# Binder design against a HIT family protein from Shewanella

Target sequence: MTCLFCKINKGTFPCISIYENNHCHVIVDKFKLNKGHLLVISKHHQQSITQLSQKERSQLINTASKVIIAMKEVSQEIKDVHLLINDGPGAYQHIPHVHLHLIPRYQFDLPILITNIFTRYMNPFNYKTNKKIQCWAHQLSHHIKVNSNDETNC

Starting minibinder: MDPKELFLEQAIAKVKDGRKRRLLRILFFAYRKIKRFAKKSEGMERESLDIAAQILYQEMVQLLNQ

Predicted starting complex, target first:
Amino acid sequence: MTCLFCKINKGTFPCISIYENNHCHVIVDKFKLNKGHLLVISKHHQQSITQLSQKERSQLINTASKVIIAMKEVSQEIKDVHLLINDGPGAYQHIPHVHLHLIPRYQFDLPILITNIFTRYMNPFNYKTNKKIQCWAHQLSHHIKVNSNDETNC
Amino acid sequence: MDPKELFLEQAIAKVKDGRKRRLLRILFFAYRKIKRFAKKSEGMERESLDIAAQILYQEMVQLLNQ
């Protein structure tokens, strides 16, 4: 199996995992554009969202929505979030496995976004993440689990 | 020439406010470098750079419309 996202979903490639359900796996994007840049990855390997079932497509959006709510509750400085799917090579899809980008936006964040791009250029494969990203990921994961427990009561 | 780069170059040249024009030229320079680096990149890195270029383009267009 040569698909990076399949390896991540199987646990055979390192990632910082936030949340997982039967249809989706949410991870930190190692090539982040902004603080809190996440990927919502379909567990079913398909290149295009048009090849997923209706339930799989619905779970992609429902998972993204759940994560956005949790992100804003954990990090109140988040203003808004880009939800973006590159579907197809003409739309700049470079990994042929359905995934949705969640890119948080902050007030006056353009200089930071530009800086992140150019500093990442120096070391794009370094999997050492600072403790702040790992701590934030843990807080977000915990927050999502607490809200899911409310759904399972009774 | 990339149509988006041609549009930006022409639009920025018409900006009357000197501070705004200088900011837009800095952003345009960053945009062009990001696009060049994206062409030499693959996979997740290239996706991030392509998305970054699109975000930066949208920011410049918003600033031009102010």

All structures and binding outcomes here are computed predictions, not measurements.

## Design 1: R46->K

Q: How does R46->K, in the binder's third helix, compare with the incumbent, the best design so far?

A: Predicted binding is essentially unchanged. Lysine, also long and positive, rests against target H94 as arginine does. The starting design remains the incumbent.

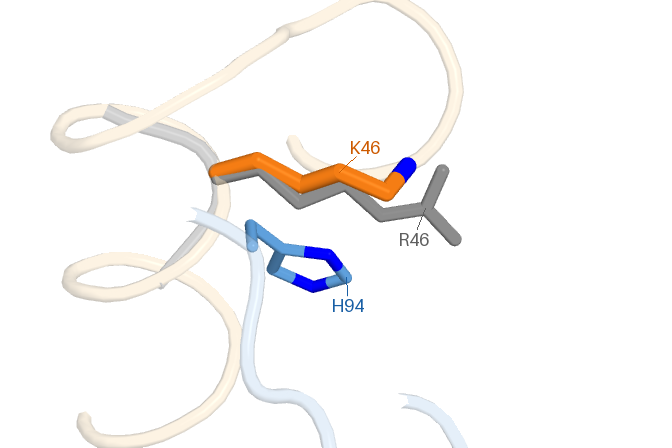
R46->K beside target H94, with the old side chain gray, the new one orange and target residues blue. Each close-up shows one of several predicted models, with close polar atoms joined by dashes; the discussion ignores those that don't recur across predictions.

## Design 2: S48->Y, I55->M, L56->I, E59->V

Q: What do these replacements in the third helix do together?

A: They are predicted to impair binding and are dropped. Tyrosine keeps serine's hydrogen bond to the target's F31 backbone and reaches further, to D29, K32, H37 and H101. Methionine trades target L113 for I103, and isoleucine trades L110 for I114. Valine cannot form glutamate's salt bridge with target R105, a plausible cost, though not an isolated one.

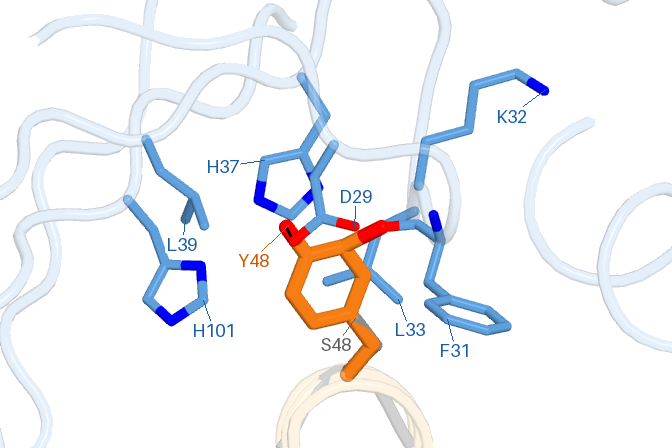
S48->Y among target D29, F31, K32, L33, H37 and H101.

## Design 3: I26->F

Q: What follows from a larger side chain here in the second helix?

A: The modelled interaction holds steady, so the incumbent stays. Isoleucine has no lasting target contact, and phenylalanine only grazes target I114, apparently too lightly to matter.

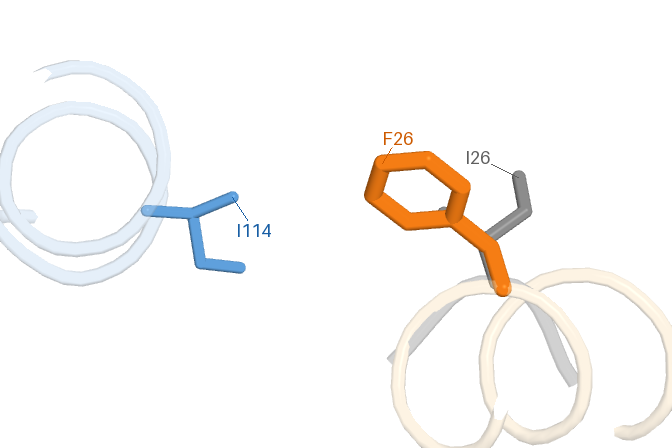
I26->F near target I114.

## Design 4: E45->H, E59->V

Q: How does the third helix respond to exchanging these glutamates?

A: The modelled interaction gets much weaker, and neither replacement is kept. Histidine still lies against target F31 and adds a hydrogen bond to Y127. Valine retains contact with target L110 but again forfeits the R105 salt bridge. Either replacement could contribute.

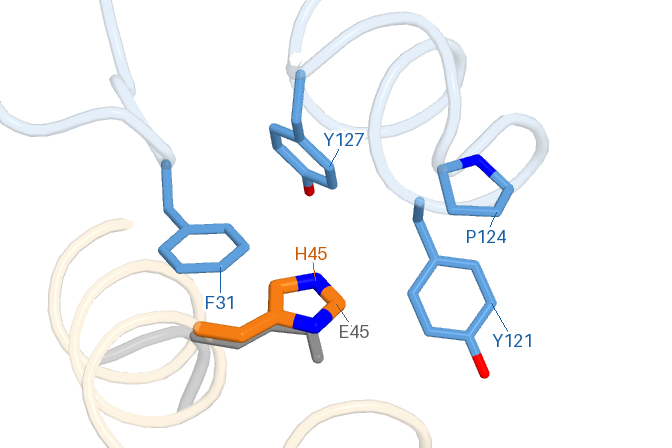
E45->H with target F31, Y121, P124 and Y127.

## Design 5: E45->D

Q: What if binder position 45 keeps its charge on a shorter side chain?

A: This is predicted to impair binding, so glutamate stays. Aspartate maintains contact with target F31 and gains a hydrogen bond to Y121, while binder M44 trades target L4 for L39. These contacts do not explain the decline, but charge alone seems insufficient here.

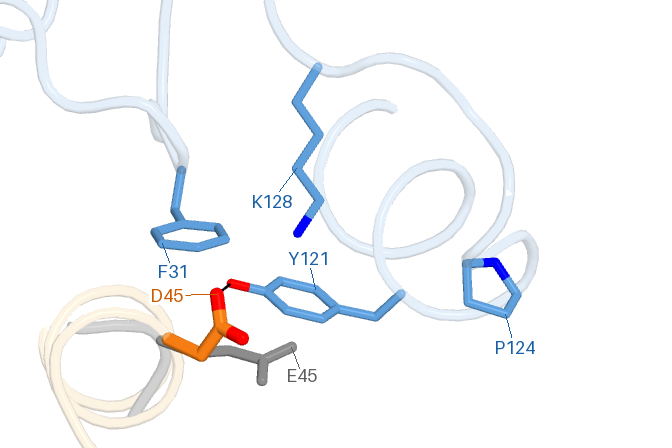
E45->D with target F31, Y121, P124 and K128.

## Design 6: L27->V, A52->K

Q: What comes of a smaller residue in the second helix and a charged one in the third?

A: Predicted binding stays about level, and the incumbent stands. Valine touches target L110 as leucine does. Lysine keeps alanine's contact with target L33 but loses I117. Elsewhere, binder E45 gains a salt bridge with target R120 while some hydrophobic packing disappears, so the effects may cancel.

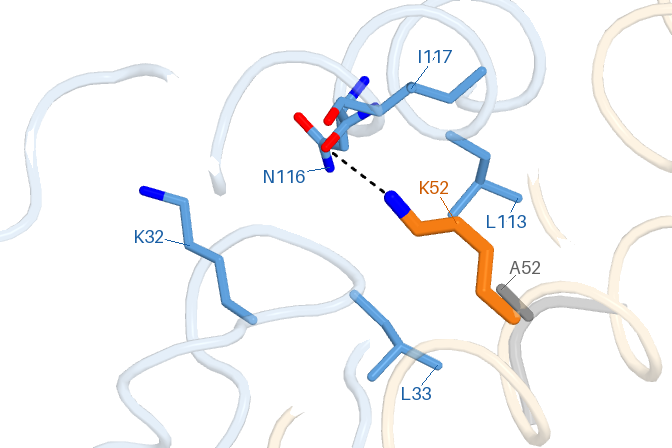
A52->K among target K32, L33, L113, N116 and I117.

## Design 7: R19->E

Q: Does reversing this charge in the second helix matter?

A: It makes no real difference to predicted binding and is not adopted. Neither side chain makes steady contact with the target, which probably explains the indifference.

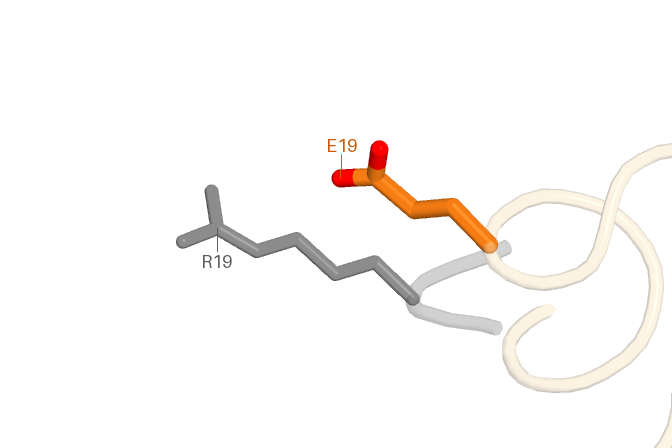
R19->E, with no target residue close enough to draw.

## Design 8: L27->Y, S48->N

Q: How does this pairing across the second and third helices fare?

A: It is predicted to improve binding and becomes the incumbent. Tyrosine extends leucine's packing from target L110 to I114. Asparagine preserves the hydrogen bond to the target's F31 backbone and adds one to D29, as an amide readily can. Binder E47 also gains a hydrogen bond to target N86. Both replacements suit their surroundings, but their contributions cannot be separated.

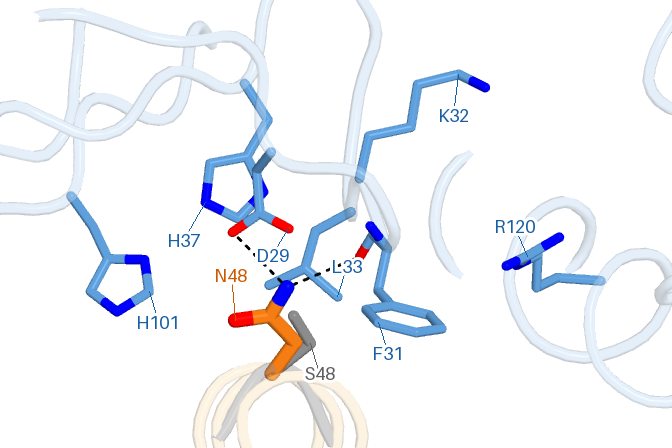
S48->N with target D29, F31, K32, L33, H37 and H101.

## Design 9: I34->K

Q: What happens when lysine takes this place in the second helix?

A: The modelled interaction gets weaker, so isoleucine stays. Isoleucine nestles against target I117 and F118. Lysine leaves both, instead touching I114 and hydrogen bonding to the backbone of L113 and I114. Those bonds probably cannot repay the lost packing and the cost of a charge among hydrophobic residues.

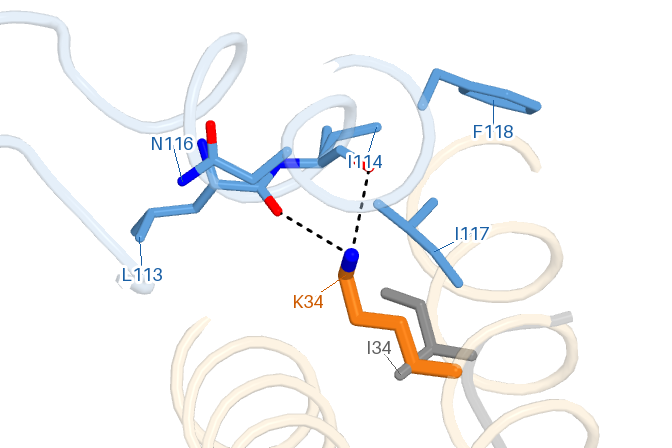
I34->K with target L113, I114, I117 and F118.

## Design 10: F37->L

Q: What is the effect of exchanging this second-helix ring for leucine?

A: Predicted binding scarcely moves, and the incumbent stays. Phenylalanine touches target F118 and Y121, while leucine keeps only Y121. A smaller hydrophobic side chain appears adequate.

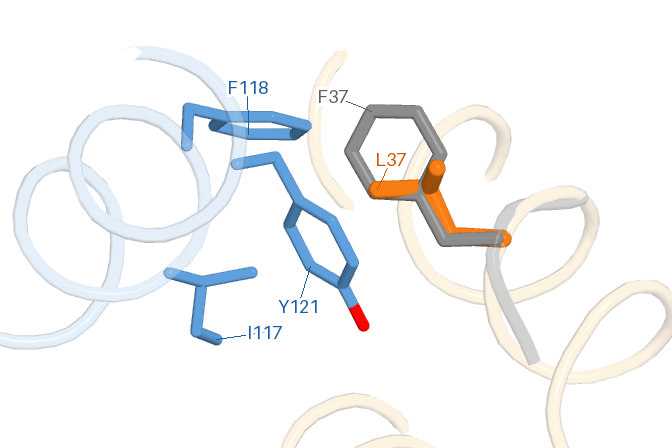
F37->L near target I117, F118 and Y121.

## Design 11: K4->M, K33->L, E45->I, E47->Y

Q: What results from replacing charged residues across all three helices?

A: The set is predicted to impair binding severely and is discarded. No reliable bound arrangement emerges, so the new contacts are unknown. In the incumbent, K4 has no steady target contact, K33 touches target F118, and E45 touches F31. Binder E47 hydrogen bonds to target N86, H99, H101 and the H94 backbone. A bulky tyrosine is unlikely to reproduce that network, making it a suspect, though an unproven one.

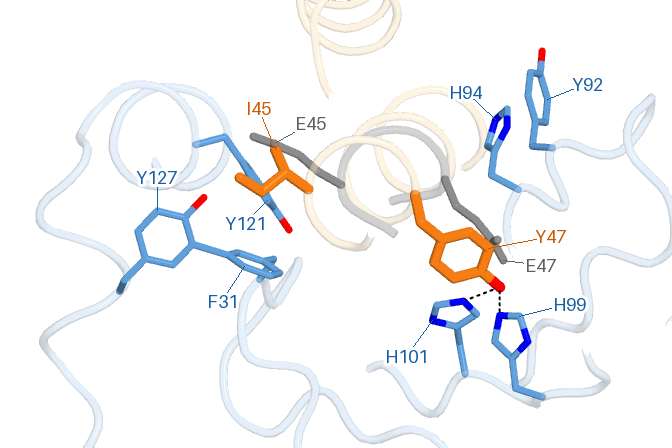
E47->Y and E45->I with target F31, Y92, H94, H99, H101 and Y121.

## Design 12: A30->V, F37->K, E47->S, D50->V

Q: How do these replacements in the second and third helices perform?

A: The modelled interaction gets far weaker, and none is carried forward. V30 keeps alanine's contact with target I114, while K37 retains Y121 but loses F118. V50 still touches target Y92 but cannot hydrogen bond to H94. Serine at 47 seems too short for glutamate's hydrogen bonds and merely brushes target N86, Y92, H94 and H101. Losing this polar network is a likely cause, although no replacement is tested alone.

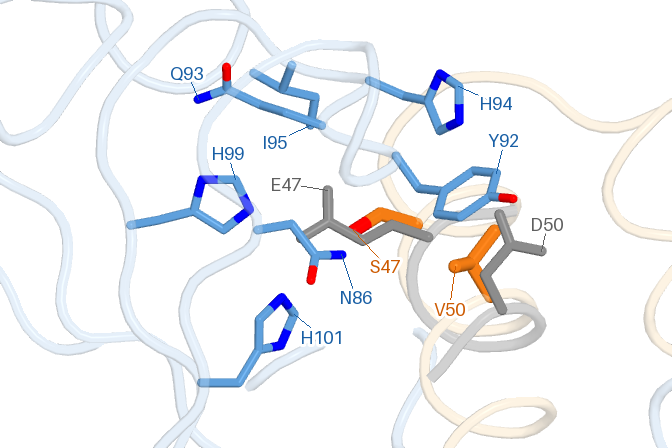
E47->S and D50->V with target N86, Y92, H94, H99 and H101.

## Design 13: D50->Q

Q: What does a longer, neutral side chain do here in the third helix?

A: The modelled interaction gets stronger, making this the new incumbent. Like aspartate, glutamine lies against target Y92 and hydrogen bonds to H94. The contact gains appear elsewhere: binder S41 and E45 hydrogen bond to target Y121, and binder L49 leans on it. Glutamine may let the helix settle differently, since its own contacts do not explain the benefit.

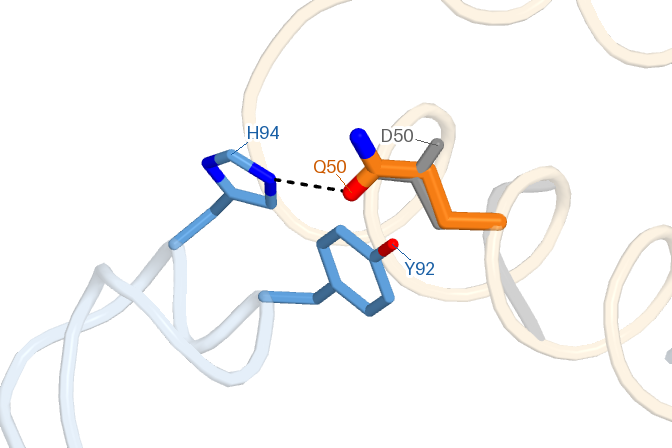
D50->Q beside target Y92 and H94.

## Design 14: M44->L, R46->K, Q54->M, E59->D

Q: What is the combined effect of these third-helix replacements?

A: Together they are predicted to improve binding, and all enter the incumbent. Leucine keeps methionine's packing on target F31, L39 and I95 but loses F5 and H99. K46 stays against target H94, and position 54 shifts from brushing Y92 to brushing L84. Aspartate preserves the salt bridge with target R105, despite lying near the like-charged D109. R46->K is neutral alone in design 1, and the contacts leave the source of the gain unclear.

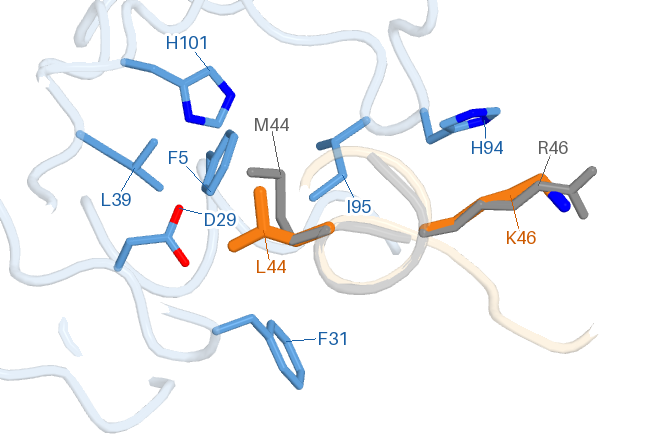
M44->L and R46->K with target F5, F31, L39, H94 and I95.

## Design 15: R22->K, F29->W

Q: How do these conservative replacements in the second helix compare?

A: Predicted binding is much the same, so neither is kept. Position 22 has no steady target contact either way. Tryptophan reaches target F118, which phenylalanine does not, but the added packing brings no evident benefit.

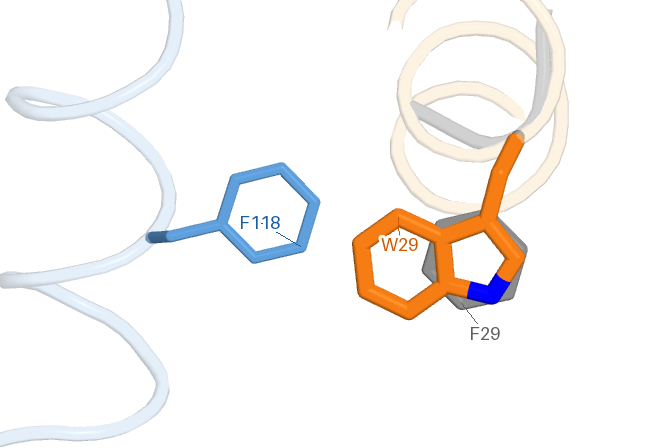
F29->W beside target F118.

## Design 16: N48->S, L49->E, A52->S, L56->Y

Q: What happens with this group of third-helix replacements?

A: They are predicted to impair binding greatly, and the incumbent stays. S48 holds the hydrogen bond to target D29 but loses F31 and L33. E49 exchanges packing on target I117 for a salt bridge with R120, and S52 only skims L33. Y56 leaves target L110 and I114 for L113 and a hydrogen bond to N34. The new polar contacts probably fail to offset the lost hydrophobic packing.

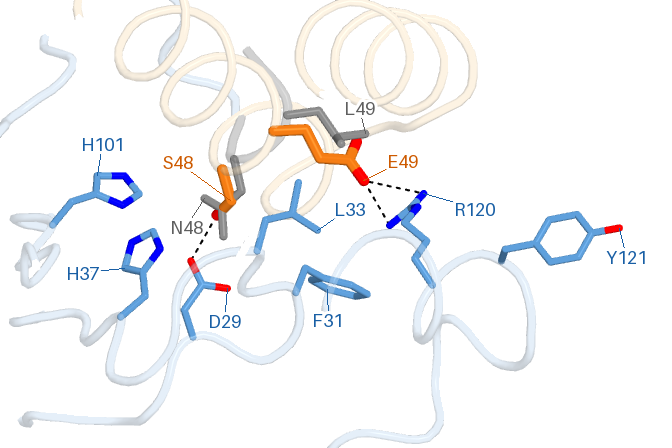
N48->S and L49->E with target D29, F31, L33, R120 and Y121.

## The overall best design

Design 14 is the best, with a confidently modelled interface and much stronger predicted binding than the start. It carries L27->Y, M44->L, R46->K, S48->N, D50->Q, Q54->M and E59->D.

Final sequence: MDPKELFLEQAIAKVKDGRKRRLLRIYFFAYRKIKRFAKKSEGLEKENLQIAAMILYQDMVQLLNQ

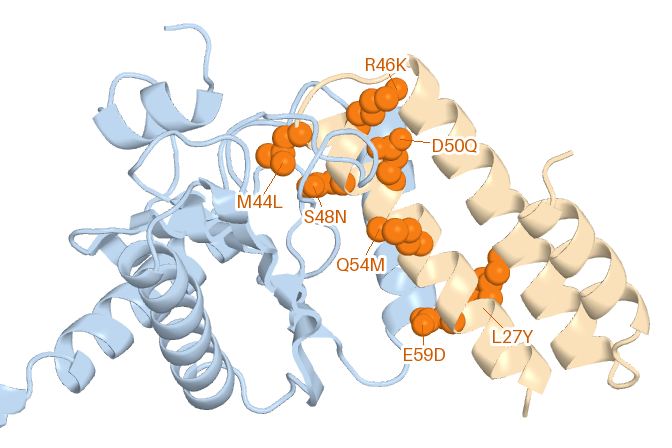
The final complex, with the target pale blue, the binder pale orange and side chains that differ from the start as orange spheres.

## What this target wants from a binder

The predictions favor a polar center flanked by hydrophobic packing. Binder E47 bonds with target N86, H94, H99 and H101, and both designs replacing it fare far worse, albeit alongside other replacements. Glutamine is preferred to aspartate at 50, beside target H94, and asparagine at 48 suits target D29 and the F31 backbone. Glutamate is favored over aspartate at 45. Every improved design retains an acid at 59, facing target R105.

Around this center, binder Y27, A30, I34, F37, L49 and L56 cover the target's helical patch of L110, I114, I117, F118 and Y121, with leucine also tolerated at 37. Binder L44 fits against target F31, L39 and I95, while I51, A52 and I55 pack around L33, H82, L84 and L113.

The predictions argue against lysine at 34 and, less directly, against disrupting E47's network, removing the acid at 59 or making the third helix's hydrophobic face more polar. An extra contact alone does not ensure stronger predicted binding.